Q: The target is a DsrE family protein from a Candidatus Manganitrophaceae bacterium: MKIGILMSTGPEHQNGHTVFALTEAFLATSHEVHLFLMDDGIFHIVKKNKIGIVAKLEKLLSKQMCVSICTQSAEKRGISESETLSGVQWLSQHTLARIVADSDRFLSFGT

The starting nanobody is: QVQLQESGGGLVQAGGSLRLSCAVSGSGIIVLYAGWYRQAPGKQREFVASILLNGWIKYRDSVKGRFTISRDNAKNTVYLQMNSLKPEDTAVYYCNAEIRYESEPLKRYDYWGQGTQVTVSS

Predicted complex (target, then binder):
């Protein structure tokens, strides 16, 4: 199964722990995970953030997991592609919304 | 200016096959997202399949195992191989793409094709 997860909160928020635990569980049961990051959620893949989900995501990136970010969220926050984890898909907010709207298997972690 | 041109539609009997193509014209572009959508008369447009630059693919459940999306990055072309076609697959098929220019790494541009008719007779 391909499972979509949207996270809009940063590394300081407890959502990161929940999303990571769910991602591990889904991958361990042979599901595929597409993690969508927007707003403060993009900080989870900033390389200089040595703590939290960045190191764990780098370990989990595989054929079973895709990470996408909202380009507009990164631009607003002054984050360039060179500052982020390699292999992340940079897409517009419109395309992320379309992907979410076209999926029946989706979880959202905000606020 | 970037344009998307669909081709490969037509009339086919149930159980038959068609291969749709979506040629993305333009110099110095990278196709980040490509999707196939379809719309039957009187119905809302619905998702069929998508592919990301890294090869991540998603299908509508009703077409899994029958349809295959692929891309040729050298030609900036996206394909939809449609096998075991059914009358309910009859629709206008649209290509959608999000692209960027190599010269503008943070800009994103979204385009739709004009559509190609697929008709599956029983």
């Amino acid at each position: 199964m391909k499972i979509g997860i949207l996270m809009s909160t940063g590394p300081e928020h407890q959502n990161g722990h929940t999303v990571f635990a769910l991602t591990e569980a889904f991958l361990a049961t042979s599901h595929e995970v597409h993690l969508f990051l927007m707003d403060d959620g993009i900080f989870h893949i900033v390389k200089k953030n040595k703590i939290g989900i960045v190191a764990k995501l780098e370990k989990l990136l595989s054929k079973q997991m895709c990470v996408s970010i909202c380009t507009q969220s990164a631009e607003k926050r002054g984050i360039s592609e060179s500052e982020t984890l390699s292999g992340v898909q940079w897409l517009s907010q419109h395309t992320l919304a379309r992907i979410v709207a076209d999926s029946d298997r989706f979880l959202s972690f905000g606020t | 200016q970037v344009q998307l041109q669909e081709s490969g539609g037509g009339l086919v009997q149930a159980g038959g096959s068609l291969r749709l193509s979506c040629a993305v014209s333009g110099s110095g572009i990278i196709v980040l997202y490509a999707g196939w959508y379809r719309q039957a008369p009187g119905k809302q447009r619905e998702f069929v399949a998508s592919i990301l630059l890294n090869g991540w693919i998603k299908y509508r459940d009703s077409v899994k195992g029958r349809f295959t999306i692929s891309r040729d990055n050298a030609k900036n072309t996206v394909y939809l191989q449609m096998n075991s076609l059914k009358p309910e697959d009859t629709a206008v098929y649209y290509c959608n793409a999000e692209i960027r220019y190599e010269s503008e790494p943070l800009k994103r541009y979204d385009y739709w094709g004009q559509g190609t008719q697929v008709t599956v007779s029983s």

A: All structures and binding changes here are computational predictions, not observations.

Q: Numbering each chain sequentially, the first variant changes the binder's L to W at position 53 and N to H at position 54. In CDR2, L53 grazes target Q89 and N54 rests against it. How does affinity compare with the starting parent?

A: It is predicted to fall far short. No reliable binding arrangement emerges. The larger rings may crowd target Q89, but neither can be blamed individually.

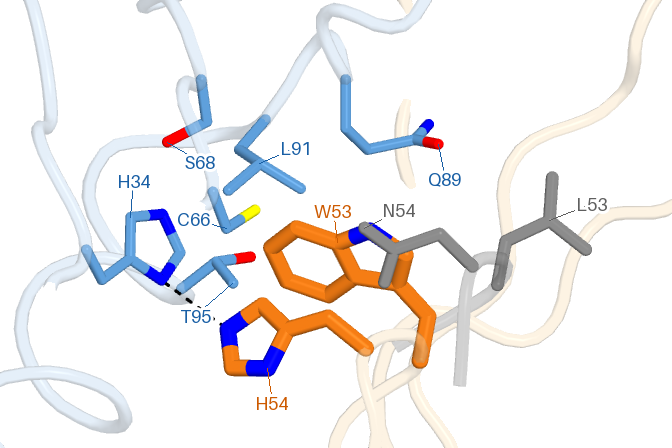
Substitutions to W53 and H54 near target Q89 and L91, with old side chains gray, new ones orange and target residues blue. Each close-up shows one of several predicted models, with close polar atoms joined by dashes; the description keeps to bonds found in a majority of the models.

Q: Take E to S at position 98 with P to L at position 105, in CDR3. E98 hydrogen-bonds to target S92 and T95, while P105 has no lasting contact. Is affinity gained or lost?

A: A large loss is predicted. The binder has no dependable placement. Serine may be too short for those bonds, though losing proline could also alter the loop.

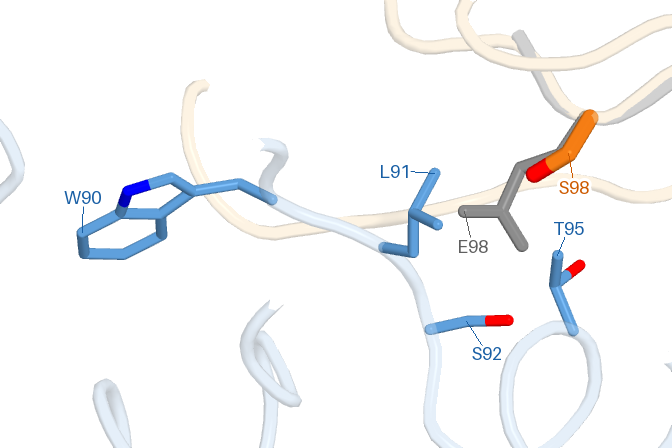
E to S at position 98, overlaid on the parent's pose near target S92 and T95.

Q: What are N to E at position 54 and E to D at position 98 likely to do, given the original contacts with target Q89, S92 and T95?

A: They are expected to diminish binding sharply. With no trustworthy complex, their effects cannot be separated.

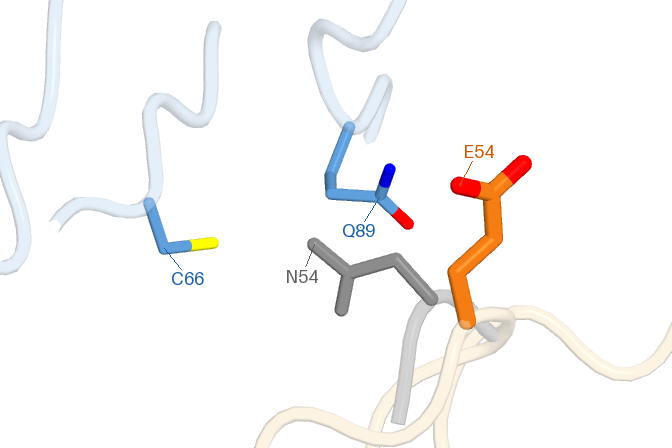
N to E at position 54, overlaid on the parent's pose near target C66 and Q89.

Q: How does E to D at position 98 compare alone, keeping an acid where the parent bonds to target S92 and T95?

A: Predicted binding is far below the parent's, and the pose is uncertain. Since charge is preserved, reach or geometry probably matters.

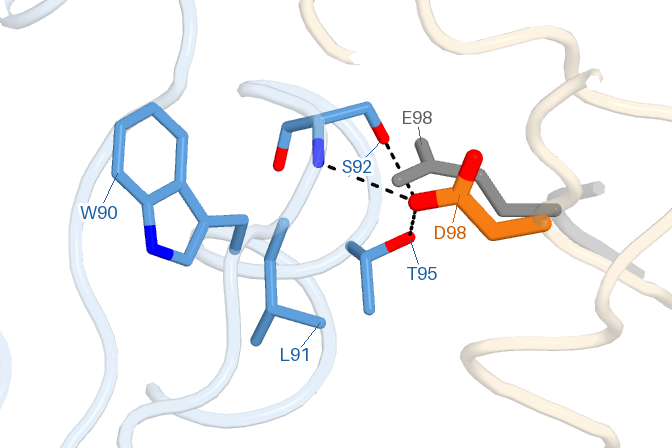
E to D at position 98 near target S92 and T95.

Q: Does E to Y at position 98, replacing that same partner of target S92 and T95, gain or lose affinity?

A: It loses heavily in the prediction, with no settled pose. In this parent, tyrosine apparently cannot stand in for glutamate's hydrogen bonds.

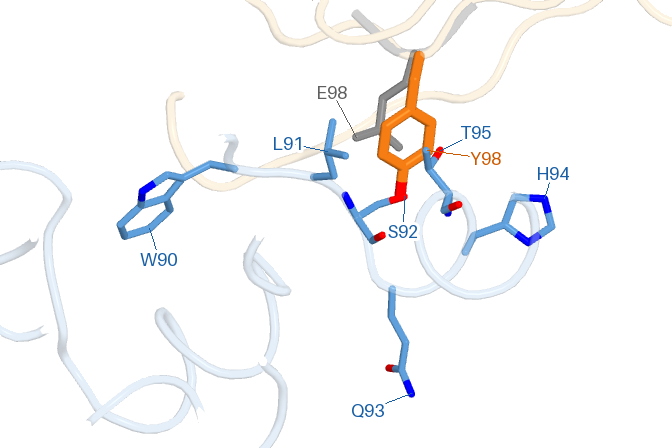
E to Y at position 98, overlaid on the parent's pose near target S92, H94 and T95.

Q: What about R to Y at position 108? This CDR3 arginine lies against target T71, W90 and S92 and hydrogen-bonds to the W90 backbone.

A: Binding is expected to weaken greatly. No clear docking emerges, perhaps because a rigid ring cannot reach that backbone as flexible arginine does.

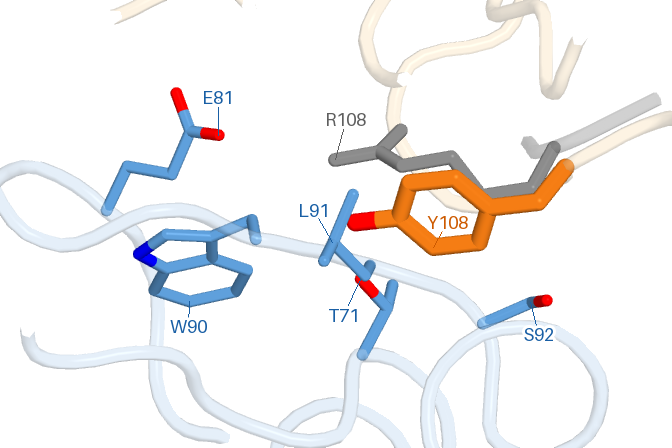
R to Y at position 108, overlaid on the parent's pose near target T71 and W90.

Q: Next, R to Y at position 108 comes with W to E at position 56. In CDR2, W56 touches target K2, E32 through H34 and Q64 through C66, hydrogen-bonding to H34. How does this compare?

A: It falls far short in predicted affinity, without a credible pose. Losing tryptophan's broad surface is plausibly costly, but the other substitution is already damaging alone.

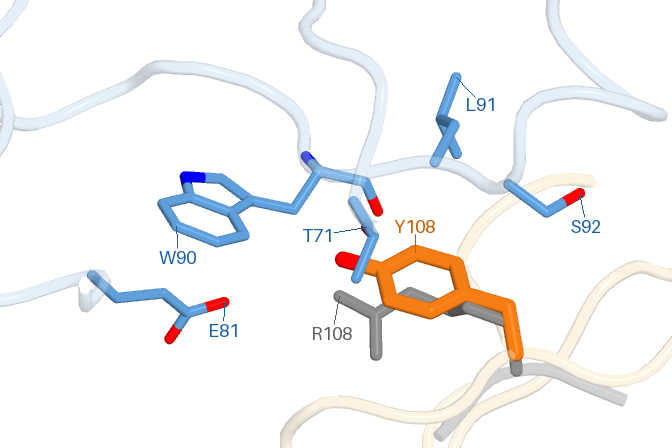
R to Y at position 108 in the double variant, overlaid on the parent's pose near target W90 and S92.

Q: Does L to Y at position 106 gain or lose? This CDR3 leucine sits against target T71 and W90.

A: It is predicted to gain affinity, and becomes the parent. Y106 contacts target A74, E75 and W90, hydrogen-bonds to the I79 backbone, and bonds through its own backbone to T71. Binder E98 also settles against target T95. The ring probably covers more surface while its hydroxyl reaches a partner unavailable to leucine.

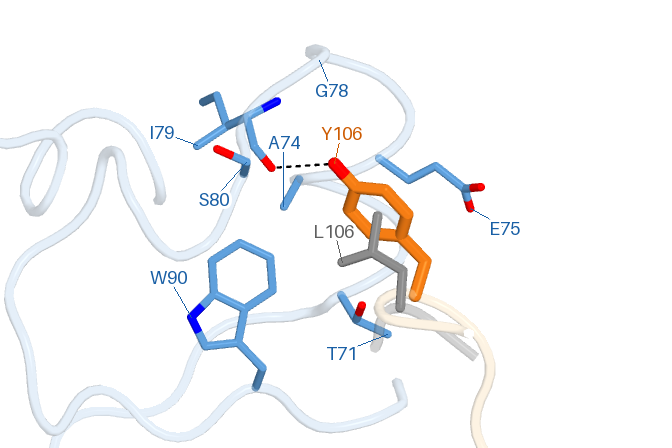
L to Y at position 106 near target T71, A74, E75 and I79.

Q: What is Y to E at position 33 likely to do? This CDR1 tyrosine leans on target T95, R98 and I99.

A: It is expected to diminish binding severely, leaving the placement unresolved. In this parent, an acid near target R98 seemingly cannot repay the ring's lost packing.

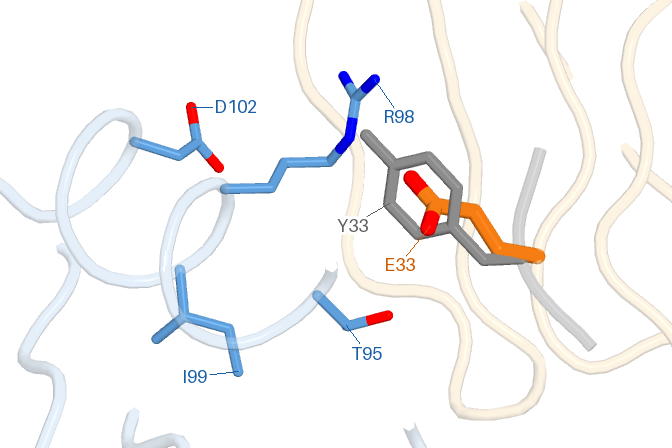
Y to E at position 33 near target T95, R98 and I99.

Q: How does L to I at position 52 with Y to F at position 106 compare? In CDR2, L52 brushes target residues including Q89 and L91, while Y106 bonds to the target's I79 backbone.

A: Computed binding is far weaker, with no reliable pose. Phenylalanine lacks the hydroxyl, and isoleucine branches closer to the backbone; either could be responsible.

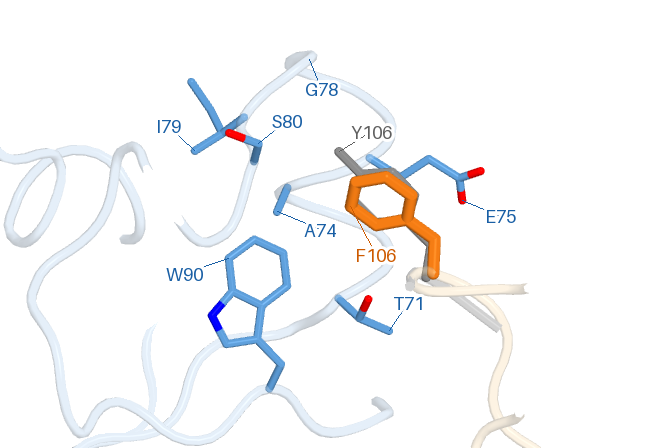
Y to F at position 106 near target E75 and I79.

Q: With Y106 in place, does E to Y at position 98 gain or lose? E98 touches and hydrogen-bonds to target S92 and T95.

A: Again a large loss is predicted, and the docking is uncertain. Y106 apparently does not compensate.

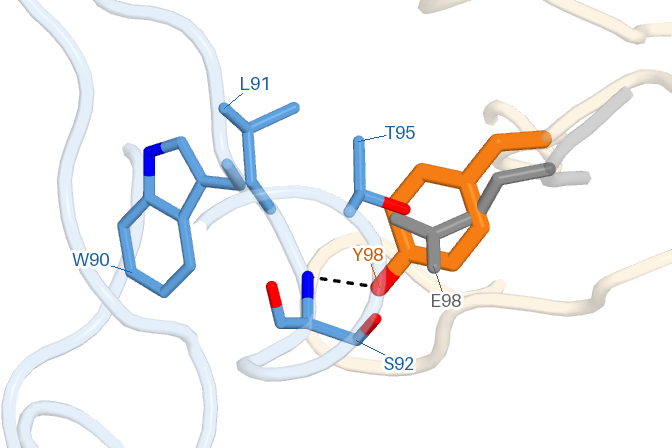
E to Y at position 98 near target L91, S92 and T95.

Q: What about N to Q at position 54 with N to W at position 96? N54 touches target Q89 and bonds to it through the binder backbone; N96, in CDR3, hydrogen-bonds to target R98.

A: Binding is expected to drop steeply. No convincing complex forms in the prediction. Either enlargement might disturb a close polar fit.

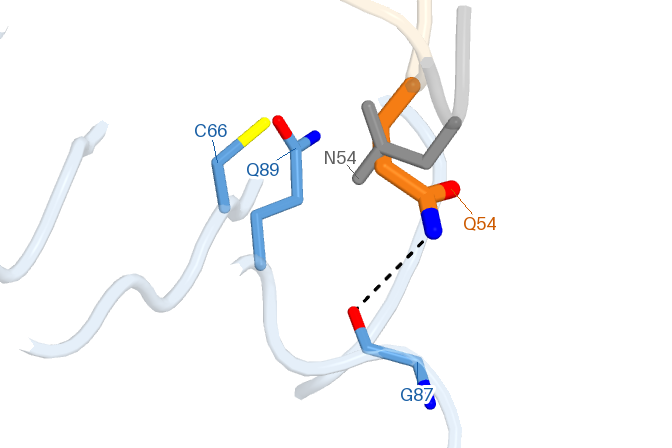
N to Q at position 54 near target G87 and Q89.

Q: How does K to M at position 58 compare? This CDR2 lysine contacts target K2, D102 and S103, hydrogen-bonding to the D102 backbone.

A: It outperforms the parent in predicted affinity and is carried forward. M58 still touches target K2 and D102 without the hydrogen bond, while binder Y33 and Y37 stop packing against target R98. These losses don't explain the gain, though removing a positive charge beside target K2 may help.

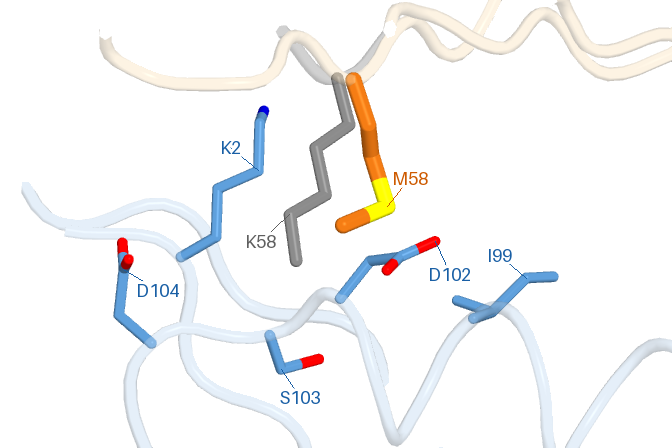
K to M at position 58 near target K2 and D102.

Q: Now Y to E at position 33 comes with E to Y at position 98. Y33 rests on target T95 and I99, and E98 bonds to target S92 and T95. Gain or loss?

A: A gain is predicted, and both substitutions enter the parent. E33 forms a salt bridge with target R98, while Y98 lies against target L91 and H94 and hydrogen-bonds to S92. In the framework, Y37 gains a hydrogen bond to target R98, and F47 shifts from target D102 to R98 and A101.

Each substitution alone was strongly unfavorable in earlier parents. Together they exchange a ring and an acid, which may preserve the balance of bulk and charge. Neither appears alone alongside M58, however, so that background could also contribute.

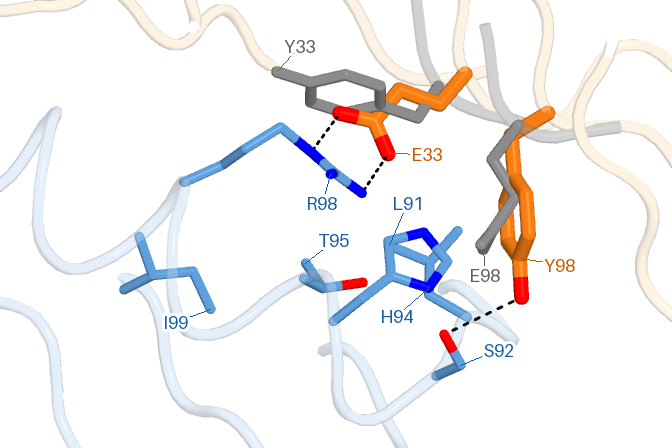
Y to E at position 33 and E to Y at position 98 near target L91, S92, H94 and R98.

Q: What is N to E at position 54 likely to do alone? N54 still touches target Q89 and bonds to it through the binder backbone.

A: It is expected to diminish binding. E54 retains contact with target Q89, but a side-chain hydrogen bond replaces the backbone one. Compact asparagine may suit the loop's shape better.

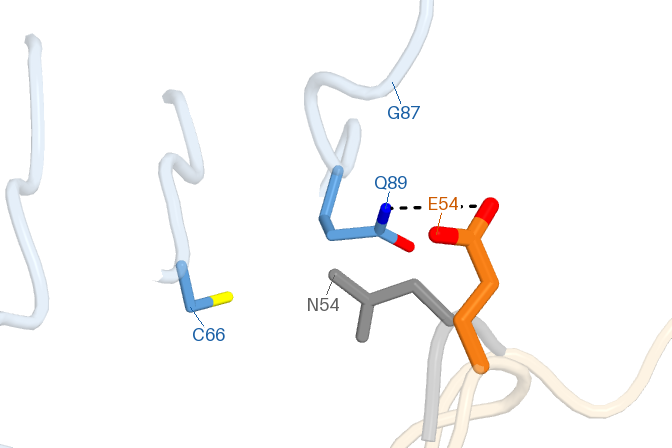
N to E at position 54 near target C66, G87 and Q89.

Q: How does M to Y at position 58 compare? M58 now nestles among target H34, R98, I99 and D102.

A: It falls far short in modelled affinity. Y58 hydrogen-bonds to target H34 and keeps R98 and D102, but loses I99. Binder E33, F47 and L52 also lose packing against target R98, A101 and Q89, respectively. The stiff ring probably disturbs a fit that flexible methionine allows.

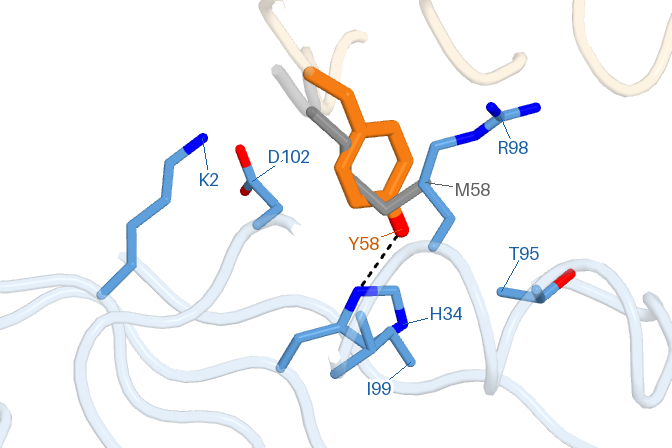
M to Y at position 58 near target H34, R98, I99 and D102.

Q: Does Y to D at position 98 with Y to G at position 106 gain or lose? Y98 engages target L91, S92 and H94, and Y106 engages target T71, E75 and I79.

A: It is predicted to lose affinity. D98 only grazes target L91 and S92, and G106 scarcely reaches target T71 and E75. Losing both rings probably outweighs relief of a like-charge approach between binder D61 and target D104, though each substitution's share is unknown.

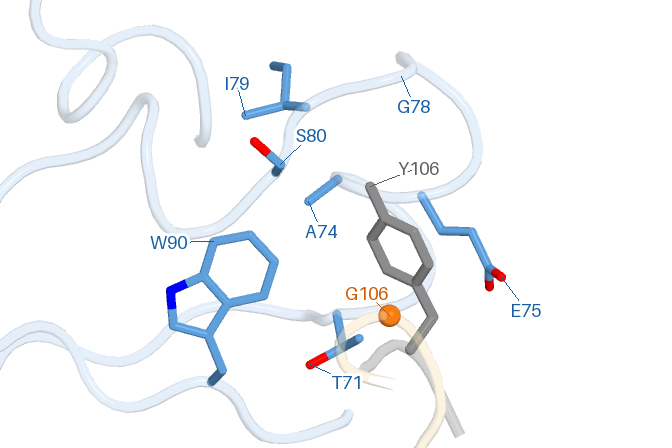
Y to G at position 106 near target T71, E75 and I79.

Q: Which design is best overall?

A: The one carrying E33, M58, Y98 and Y106, with a confidently modelled interface and far better predicted binding than the start: QVQLQESGGGLVQAGGSLRLSCAVSGSGIIVLEAGWYRQAPGKQREFVASILLNGWIMYRDSVKGRFTISRDNAKNTVYLQMNSLKPEDTAVYYCNAYIRYESEPYKRYDYWGQGTQVTVSS

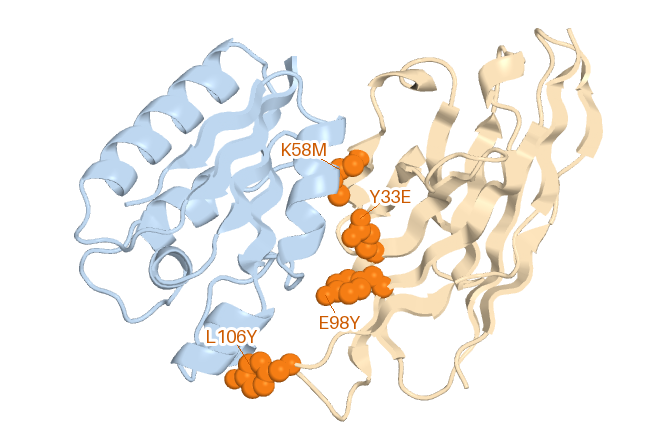
The final complex, with the target pale blue, the binder pale orange and substituted side chains as orange spheres.

Q: What does this target want from a binder?

A: The predictions favor aromatics that both pack and hydrogen-bond: binder W56 at target H34, Y106 at target E75 and I79, and Y98 at target L91, S92 and H94. Y98 is favored only in the combination with M58 and E33, the acid facing target R98. Position 58 suits a flexible, uncharged side chain.

They also favor keeping compact N54 at target Q89, long R108 at the target's W90 backbone, and framework Y37, F47 and K64 along the target helix bearing R98 and D102. They disfavor tyrosine at binder positions 58 or 108, glutamate at 54, short side chains at 98, and, in the parents examined, making only half of the exchange between 33 and 98.